# Reshaping a minibinder against a Microbacterium polyketide synthase

The binder covers a mostly helical surface on a polyketide synthase from Microbacterium, where hydrophobic side chains lie among acidic ones. The target sequence may represent just one domain of the enzyme.

Target: MSVTETGAAVENWLAGRIVAYGKKDAGDFTLDTDFSDIGLDSVYALTLCGDIEDEYGIEIDPELMWDHSSIRSLAGALRELGAV

Starting binder, 94 residues: SDDRPVDRIRQYRIAYTDANGKDKTLYLYIRFIRVREKDIRKATRGALIEVFQEIEDAGGKVKKLRLIAEDPYAEPIEPEDENEAVLEVVVPDQ

Predicted structure:
Amino acid sequence: MSVTETGAAVENWLAGRIVAYGKKDAGDFTLDTDFSDIGLDSVYALTLCGDIEDEYGIEIDPELMWDHSSIRSLAGALRELGAV
Amino acid sequence: SDDRPVDRIRQYRIAYTDANGKDKTLYLYIRFIRVREKDIRKATRGALIEVFQEIEDAGGKVKKLRLIAEDPYAEPIEPEDENEAVLEVVVPDQ
Repeated sequence: MSVTETGAAVENWLAGRIVAYGKKDAGDFTLDTDFSDIGLDSVYALTLCGDIEDEYGIEIDPELMWDHSSIRSLAGALRELGAV
Repeated sequence: SDDRPVDRIRQYRIAYTDANGKDKTLYLYIRFIRVREKDIRKATRGALIEVFQEIEDAGGKVKKLRLIAEDPYAEPIEPEDENEAVLEVVVPDQ
């Protein structure tokens, strides 16, 4: 039997998406860095919203991306939704 | 069912700043013409991406996004002043 610790992996996964988008390199931001300071523009915020839905099999409204300004805040919201 | 095509309108309020930093509001009216229920969310994101890209290409920045209505027969909101605009985007059937 394996147990997936999904909550522990969410912050790392989100950071990986930001690196994949090419806005900042790993190590150039923290979990608390404001998305605007990371360079996550509104178009990539919508892209991230879709990537989250696809990865975790959940439904989230895009407005959520404007309610949470950091990886840590967004990950917490996703956990409260029971998604991760 | 999720595969059944629907006619739908999703209406968003978008708060943004223009190139000069002035506060603006866009009321976005996304009209779906016989789009499958399961595809509405993806099509919504596609429409928002196009609109947000235009705002940013013009030097603006999106500050807030809010879904304010879903109504298959909603009429566009008339702008109240020069700081408001209304846009309709049509998502046709596949």

All structures and binding outcomes here come from computation, not measurement.

The binder meets the target with helix 1 and strands 1 and 3. Each design makes one replacement in the incumbent, the best design so far, and is compared with it.

## Leu67Ile

Does the Leu67Ile variant retain less affinity for the target than the incumbent?

Prediction: No, it retains about the same.

Binder Leu67, on strand 3, hydrogen-bonds to target Glu63 through its backbone. Isoleucine keeps that bond and also rests against Glu63, with no evident benefit. The starting design remains the incumbent.

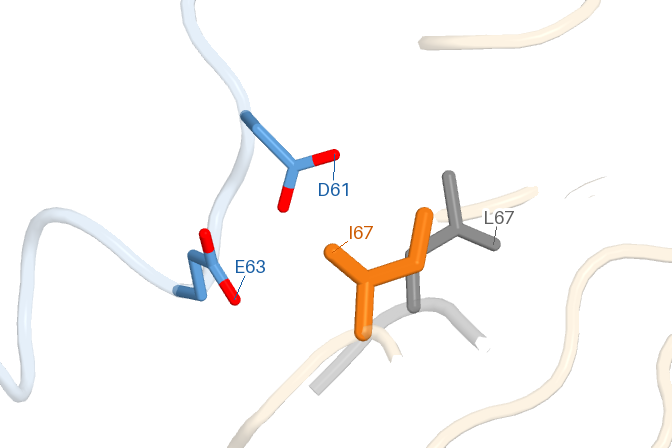
Leu67Ile beside target Asp61 and Glu63, with the old side chain in gray, the new one in orange and target residues in blue. In every panel, a dashed line is a polar contact in that particular model; the text counts only contacts that most of the models share.

## Asp2Arg

Does Asp2Arg reduce binding to the target?

Prediction: No, it increases it.

Binder Asp2 sits in a loop and makes no lasting contact with the target. Arginine forms a salt bridge with target Glu59, while binder Leu67 settles against target Asp61. Trading a negative charge for a positive one plausibly suits this acidic surface. This design becomes the incumbent.

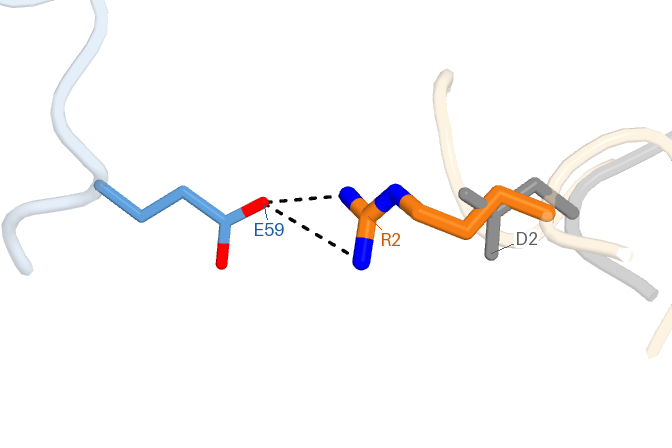
Asp2Arg with target Glu59.

## Gln11Ile

Is Gln11Ile something I'd regret ordering, as far as binding goes?

Prediction: Not really; binding is essentially unchanged.

Neither glutamine nor isoleucine at this strand 1 position keeps contact with the target. Neighbouring side chains on a strand point in opposite directions, which may explain why binder Arg10 and Tyr12 reach the target and the residue between them does not. Gln11 stays.

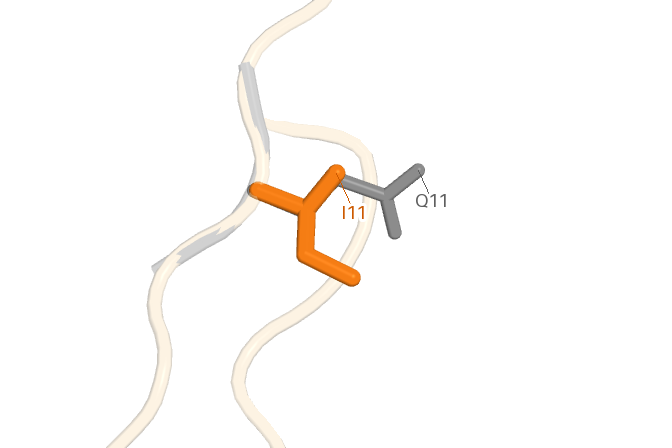
Gln11Ile, with no target residue near enough to draw.

## Leu65Lys

What does Leu65Lys do to complex formation with the target?

Prediction: Complex formation is strongly disfavoured.

Binder Leu65, on strand 3, nestles against target Pro62, Glu63 and Trp66. Lysine hydrogen-bonds to target Ser42 and still touches Trp66, but lets go of Pro62 and Glu63. Elsewhere, binder Arg45 gains contact with target Leu46, but binder Tyr12 parts from target Asp61 and binder Arg41 loses its salt bridge to target Glu53.

The likely lesson is that a largely nonpolar patch accommodates a charged group poorly, even on an acidic target. Leu65 is kept.

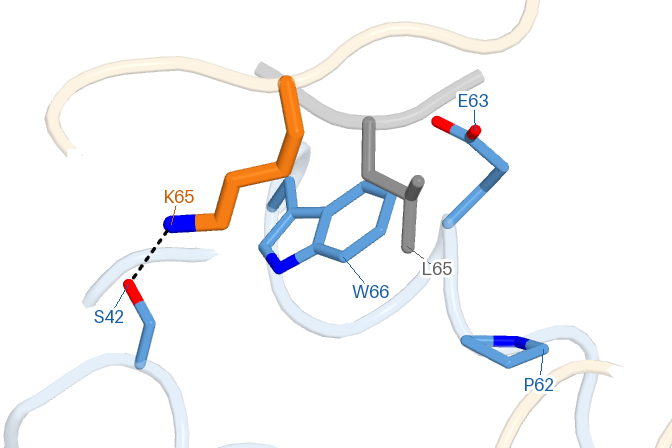
Leu65Lys with target Ser42, Pro62, Glu63 and Trp66.

## Lys64Glu

Is the Lys64Glu variant's affinity for the target lower than the incumbent's?

Prediction: No, it is about the same.

Binder Lys64, on strand 3, forms a salt bridge with target Asp67. Glutamate gives this up and only grazes target Trp66. The bridge seems dispensable, perhaps because water competes well for exposed charges. With nothing gained, the incumbent stands.

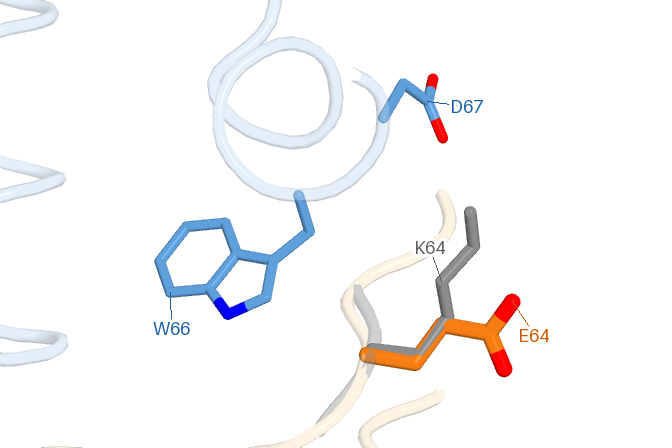
Lys64Glu with target Trp66 and Asp67.

## Arg66Ser

Does Arg66Ser weaken binding to the target?

Prediction: No, binding holds.

Binder Arg66, on strand 3, pairs with target Glu63 in the starting design but only brushes it in the incumbent. Serine brushes it too, so little appears to be at stake. Binder Tyr12 and Leu67 lose their packing against target Asp61 without a clear penalty. The replacement is not carried forward.

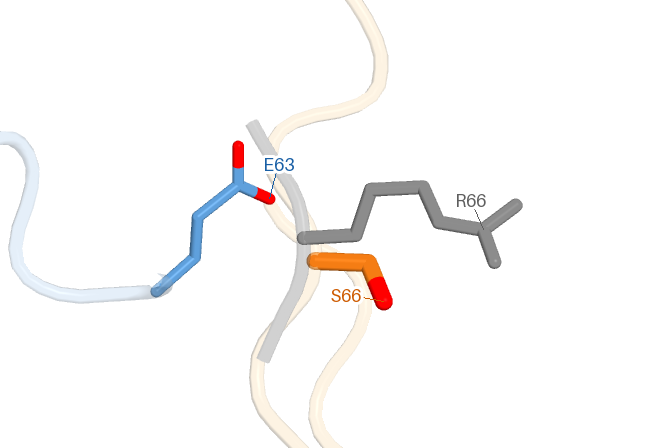
Arg66Ser with target Glu63.

## Ile49Val

Would I regret ordering Ile49Val for its binding?

Prediction: Not really; binding stays about level.

Binder Ile49, on helix 1, leans on target Leu46. Valine, one carbon smaller but similarly branched, preserves that contact, and binder Arg41 adds packing against target Glu53. The two side chains look interchangeable here, and the incumbent is unchanged.

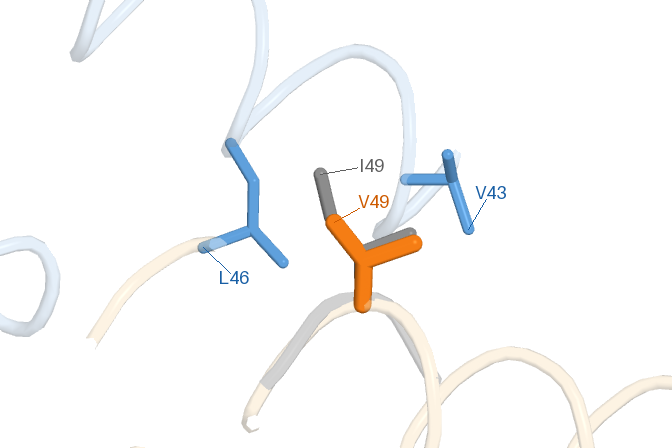
Ile49Val with target Val43 and Leu46.

## Ile49Ala

How does Ile49Ala affect complex formation?

Prediction: Complex formation is favoured.

Where isoleucine presses on target Leu46, alanine only skims Leu46 and Val43. The salt bridge from binder Arg2 to target Glu59 also disappears, so the contacts do not explain the gain. Alanine suits helices better than isoleucine or valine, and its small size may let helix 1 sit more comfortably, but both ideas are conjecture. This design, carrying Arg2 and Ala49, becomes the incumbent.

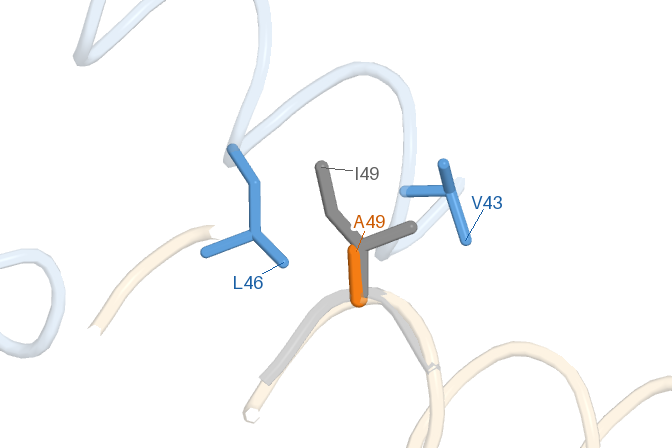
Ile49Ala with target Val43 and Leu46.

## Arg45Tyr

Does the Arg45Tyr variant retain less affinity than the incumbent?

Prediction: Yes, it retains less.

Binder Arg45, on helix 1, lies across target Cys49 and Gly50 and forms a salt bridge with target Glu53. Tyrosine spreads further, touching target Leu46, Cys49, Gly50, Glu53 and Pro62, and the Arg2 salt bridge returns. At Glu53, however, it offers a hydrogen bond in place of the charge pair. Wider contact apparently cannot make up for the missing positive charge, and Arg45 stays.

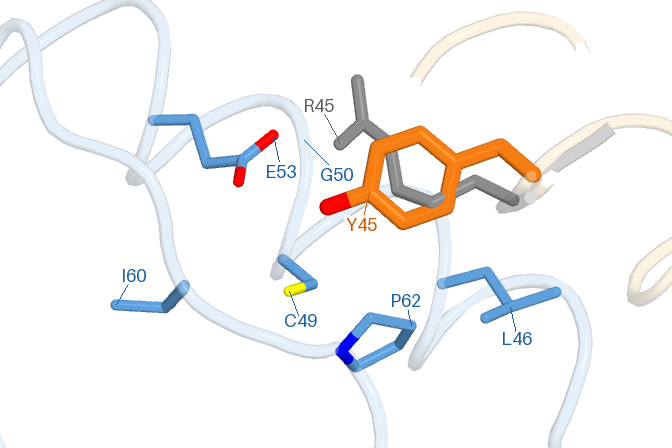
Arg45Tyr with target Leu46, Cys49, Gly50, Glu53, Ile60 and Pro62.

## Ala49Leu

Does Ala49Leu reduce binding to the target?

Prediction: Yes, it reduces it.

Leucine turns alanine's glancing touch into full contact with target Val43 and Leu46. Since leucine also suits helices, helix preference alone is unlikely to explain this position. Isoleucine, valine and leucine all trail alanine, which suggests that bulk is unwelcome here. Ala49 is retained.

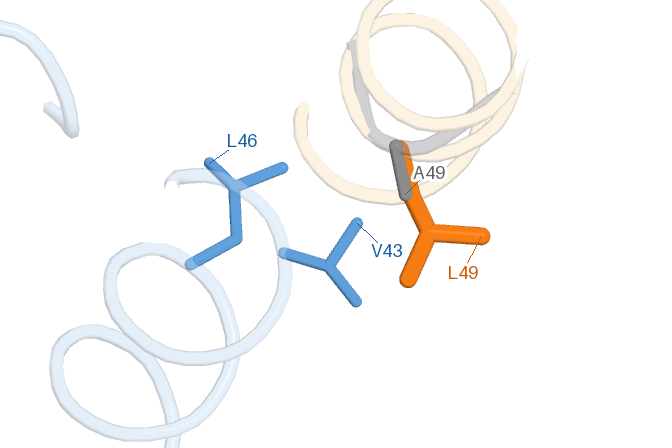
Ala49Leu with target Val43 and Leu46.

## Arg10Tyr

Is Arg10Tyr an order I'd regret, binding-wise?

Prediction: Probably; binding gets worse.

Binder Arg10 reaches from strand 1 to form a salt bridge with target Asp61. Tyrosine finds no stable partner, and binder Tyr12 loses its packing against Asp61 as well. Binder Arg66 picks up salt bridges to target Glu63 and Asp67, but these do not seem to compensate. The location of a charge pair appears to matter, and Arg10 stays.

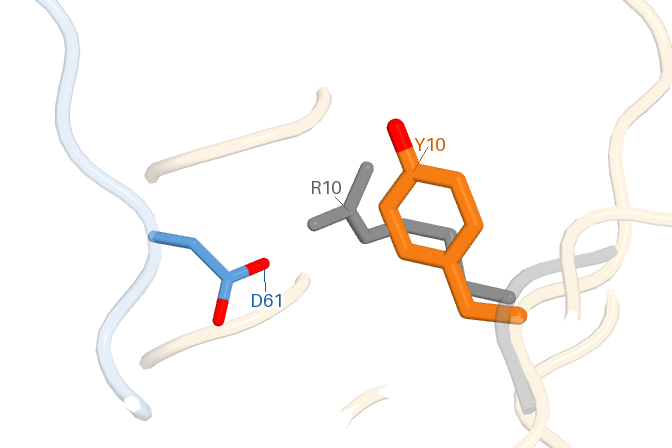
Arg10Tyr with target Asp61.

## Arg45Glu

What happens to complex formation with Arg45Glu?

Prediction: It is strongly disfavoured.

Glutamate abandons arginine's contacts with target Cys49 and Gly50 and puts a negative charge near target Glu53, turning attraction into probable repulsion. The ordering of positive arginine, neutral tyrosine and negative glutamate fits a site that prefers positive charge. The incumbent keeps Arg45.

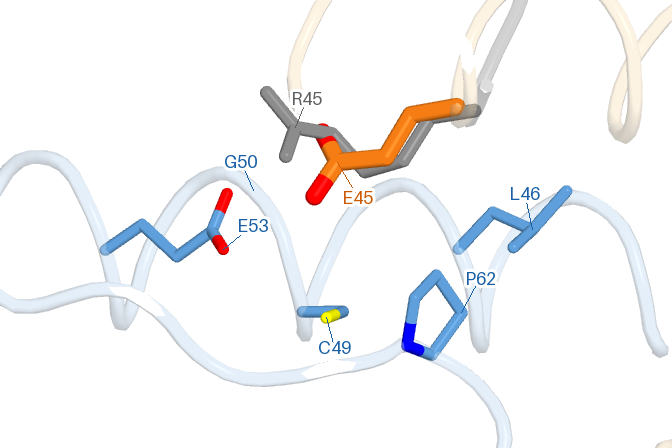
Arg45Glu with target Leu46, Cys49, Gly50, Glu53 and Pro62.

## Val62Ala

Does the Val62Ala variant have less affinity than the incumbent?

Prediction: Yes, it has less.

Binder Val62, on strand 3, fits against target Ser42 and Trp66, which alanine can hardly reach. Salt bridges appear from binder Arg2 to target Glu59 and from binder Arg66 to target Glu63 and Asp67, without making up the difference. Valine's branched side chain probably fills useful space beside the tryptophan, and it also suits a strand. Val62 is kept.

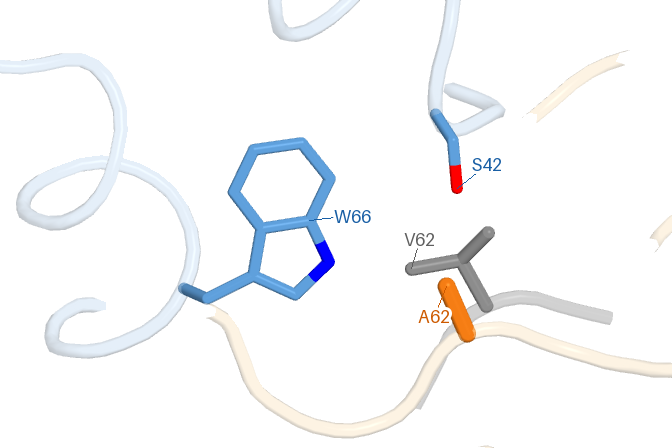
Val62Ala with target Ser42 and Trp66.

## Leu67Glu

Does Leu67Glu cut binding to the target?

Prediction: No, binding holds.

Glutamate replaces leucine's packing against target Asp61 with a like charge nearby. Binder Tyr12 loses its hydrogen bond and packing to Asp61, while binder Arg41 gains a salt bridge to it, perhaps offsetting the losses. The backbone hydrogen bond to target Glu63 survives with leucine, isoleucine and glutamate, which may explain this position's tolerance. The incumbent stands.

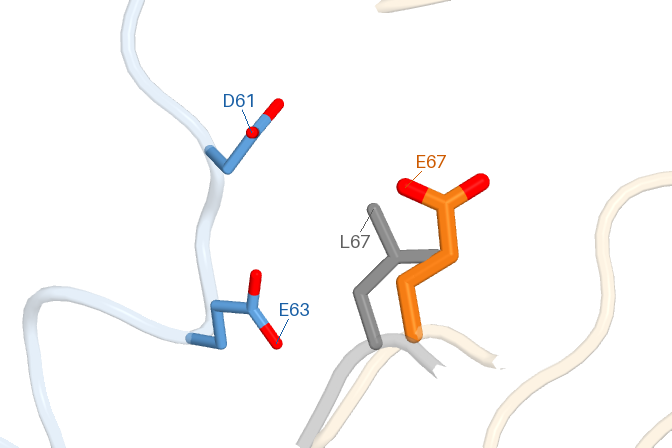
Leu67Glu with target Asp61 and Glu63.

## Phe52Ala

Would Phe52Ala be a regrettable order in terms of binding?

Prediction: Not really; binding is about the same.

Binder Phe52, on helix 1, covers target Ser42, Leu46 and Trp66, whereas alanine just grazes Ser42. The surroundings shift: binder Glu56 packs against target Ser42, binder Val62 trades its Ser42 contact for a backbone hydrogen bond to target Trp66, and binder Arg66 takes over the target Asp67 bridge from Lys64. Binder Leu67 leaves target Asp61. These adjustments may absorb the loss, though the contacts do not fully explain why the ring is so expendable. Phe52 remains.

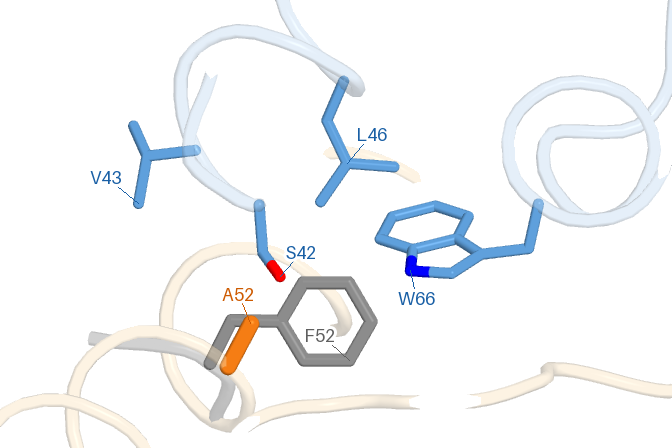
Phe52Ala with target Ser42, Val43, Leu46 and Trp66.

## Arg66Ser with Ala49 in place

How does Arg66Ser affect complex formation now that the incumbent carries Ala49?

Prediction: Complex formation is essentially unaffected.

As before, arginine and serine each make only faint contact with target Glu63. Agreement across both backgrounds suggests that this side chain contributes little. The incumbent is unchanged.

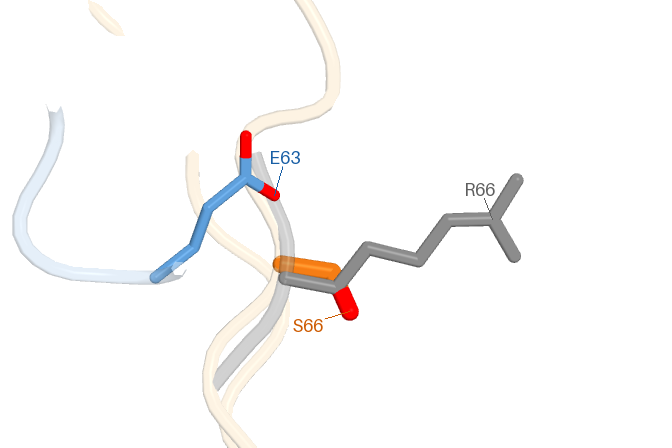
Arg66Ser with target Glu63.

## The resulting design

The best design overall carries Asp2Arg and Ile49Ala. It is predicted to bind far better than the starting design, and its interface is modelled with confidence.

Final binder: SRDRPVDRIRQYRIAYTDANGKDKTLYLYIRFIRVREKDIRKATRGALAEVFQEIEDAGGKVKKLRLIAEDPYAEPIEPEDENEAVLEVVVPDQ

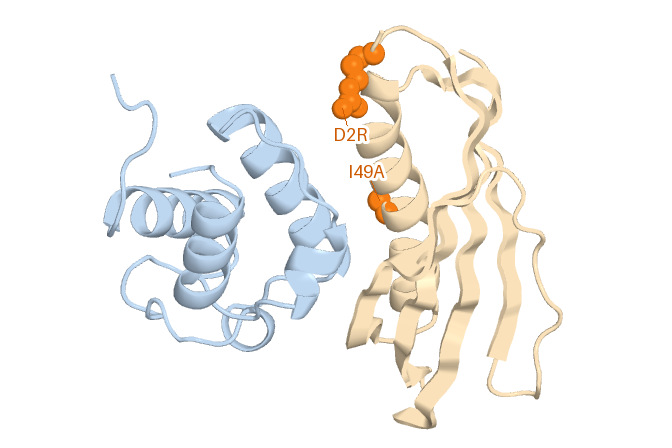
The whole final complex, with the target in pale blue, the binder in pale orange and side chains that differ from the start as orange spheres.

## What this target wants from a binder

The predictions favour positive charge in particular places: binder Arg45 opposite target Glu53, and binder Arg10 opposite target Asp61. Arginine is also preferred to aspartate at binder position 2, although its salt bridge is absent from the final model, so the benefit may reflect overall charge.

Around target Pro62 and Trp66, they favour branched hydrophobic side chains, binder Leu65 and Val62. Facing target Val43 and Leu46, binder position 49 does best with a small alanine.

Binder positions 11, 52, 64, 66 and 67 tolerate the replacements tried. Binder Tyr12, Arg41, Leu48, Gln53 and Glu56 also touch the target, but are never replaced, so their preferences remain unknown.

Above all, the predictions argue against lysine at binder position 65 and glutamate at 45. They also discourage tyrosine at 10 or 45, shrinking Val62 and adding bulk at 49, even when new contacts appear.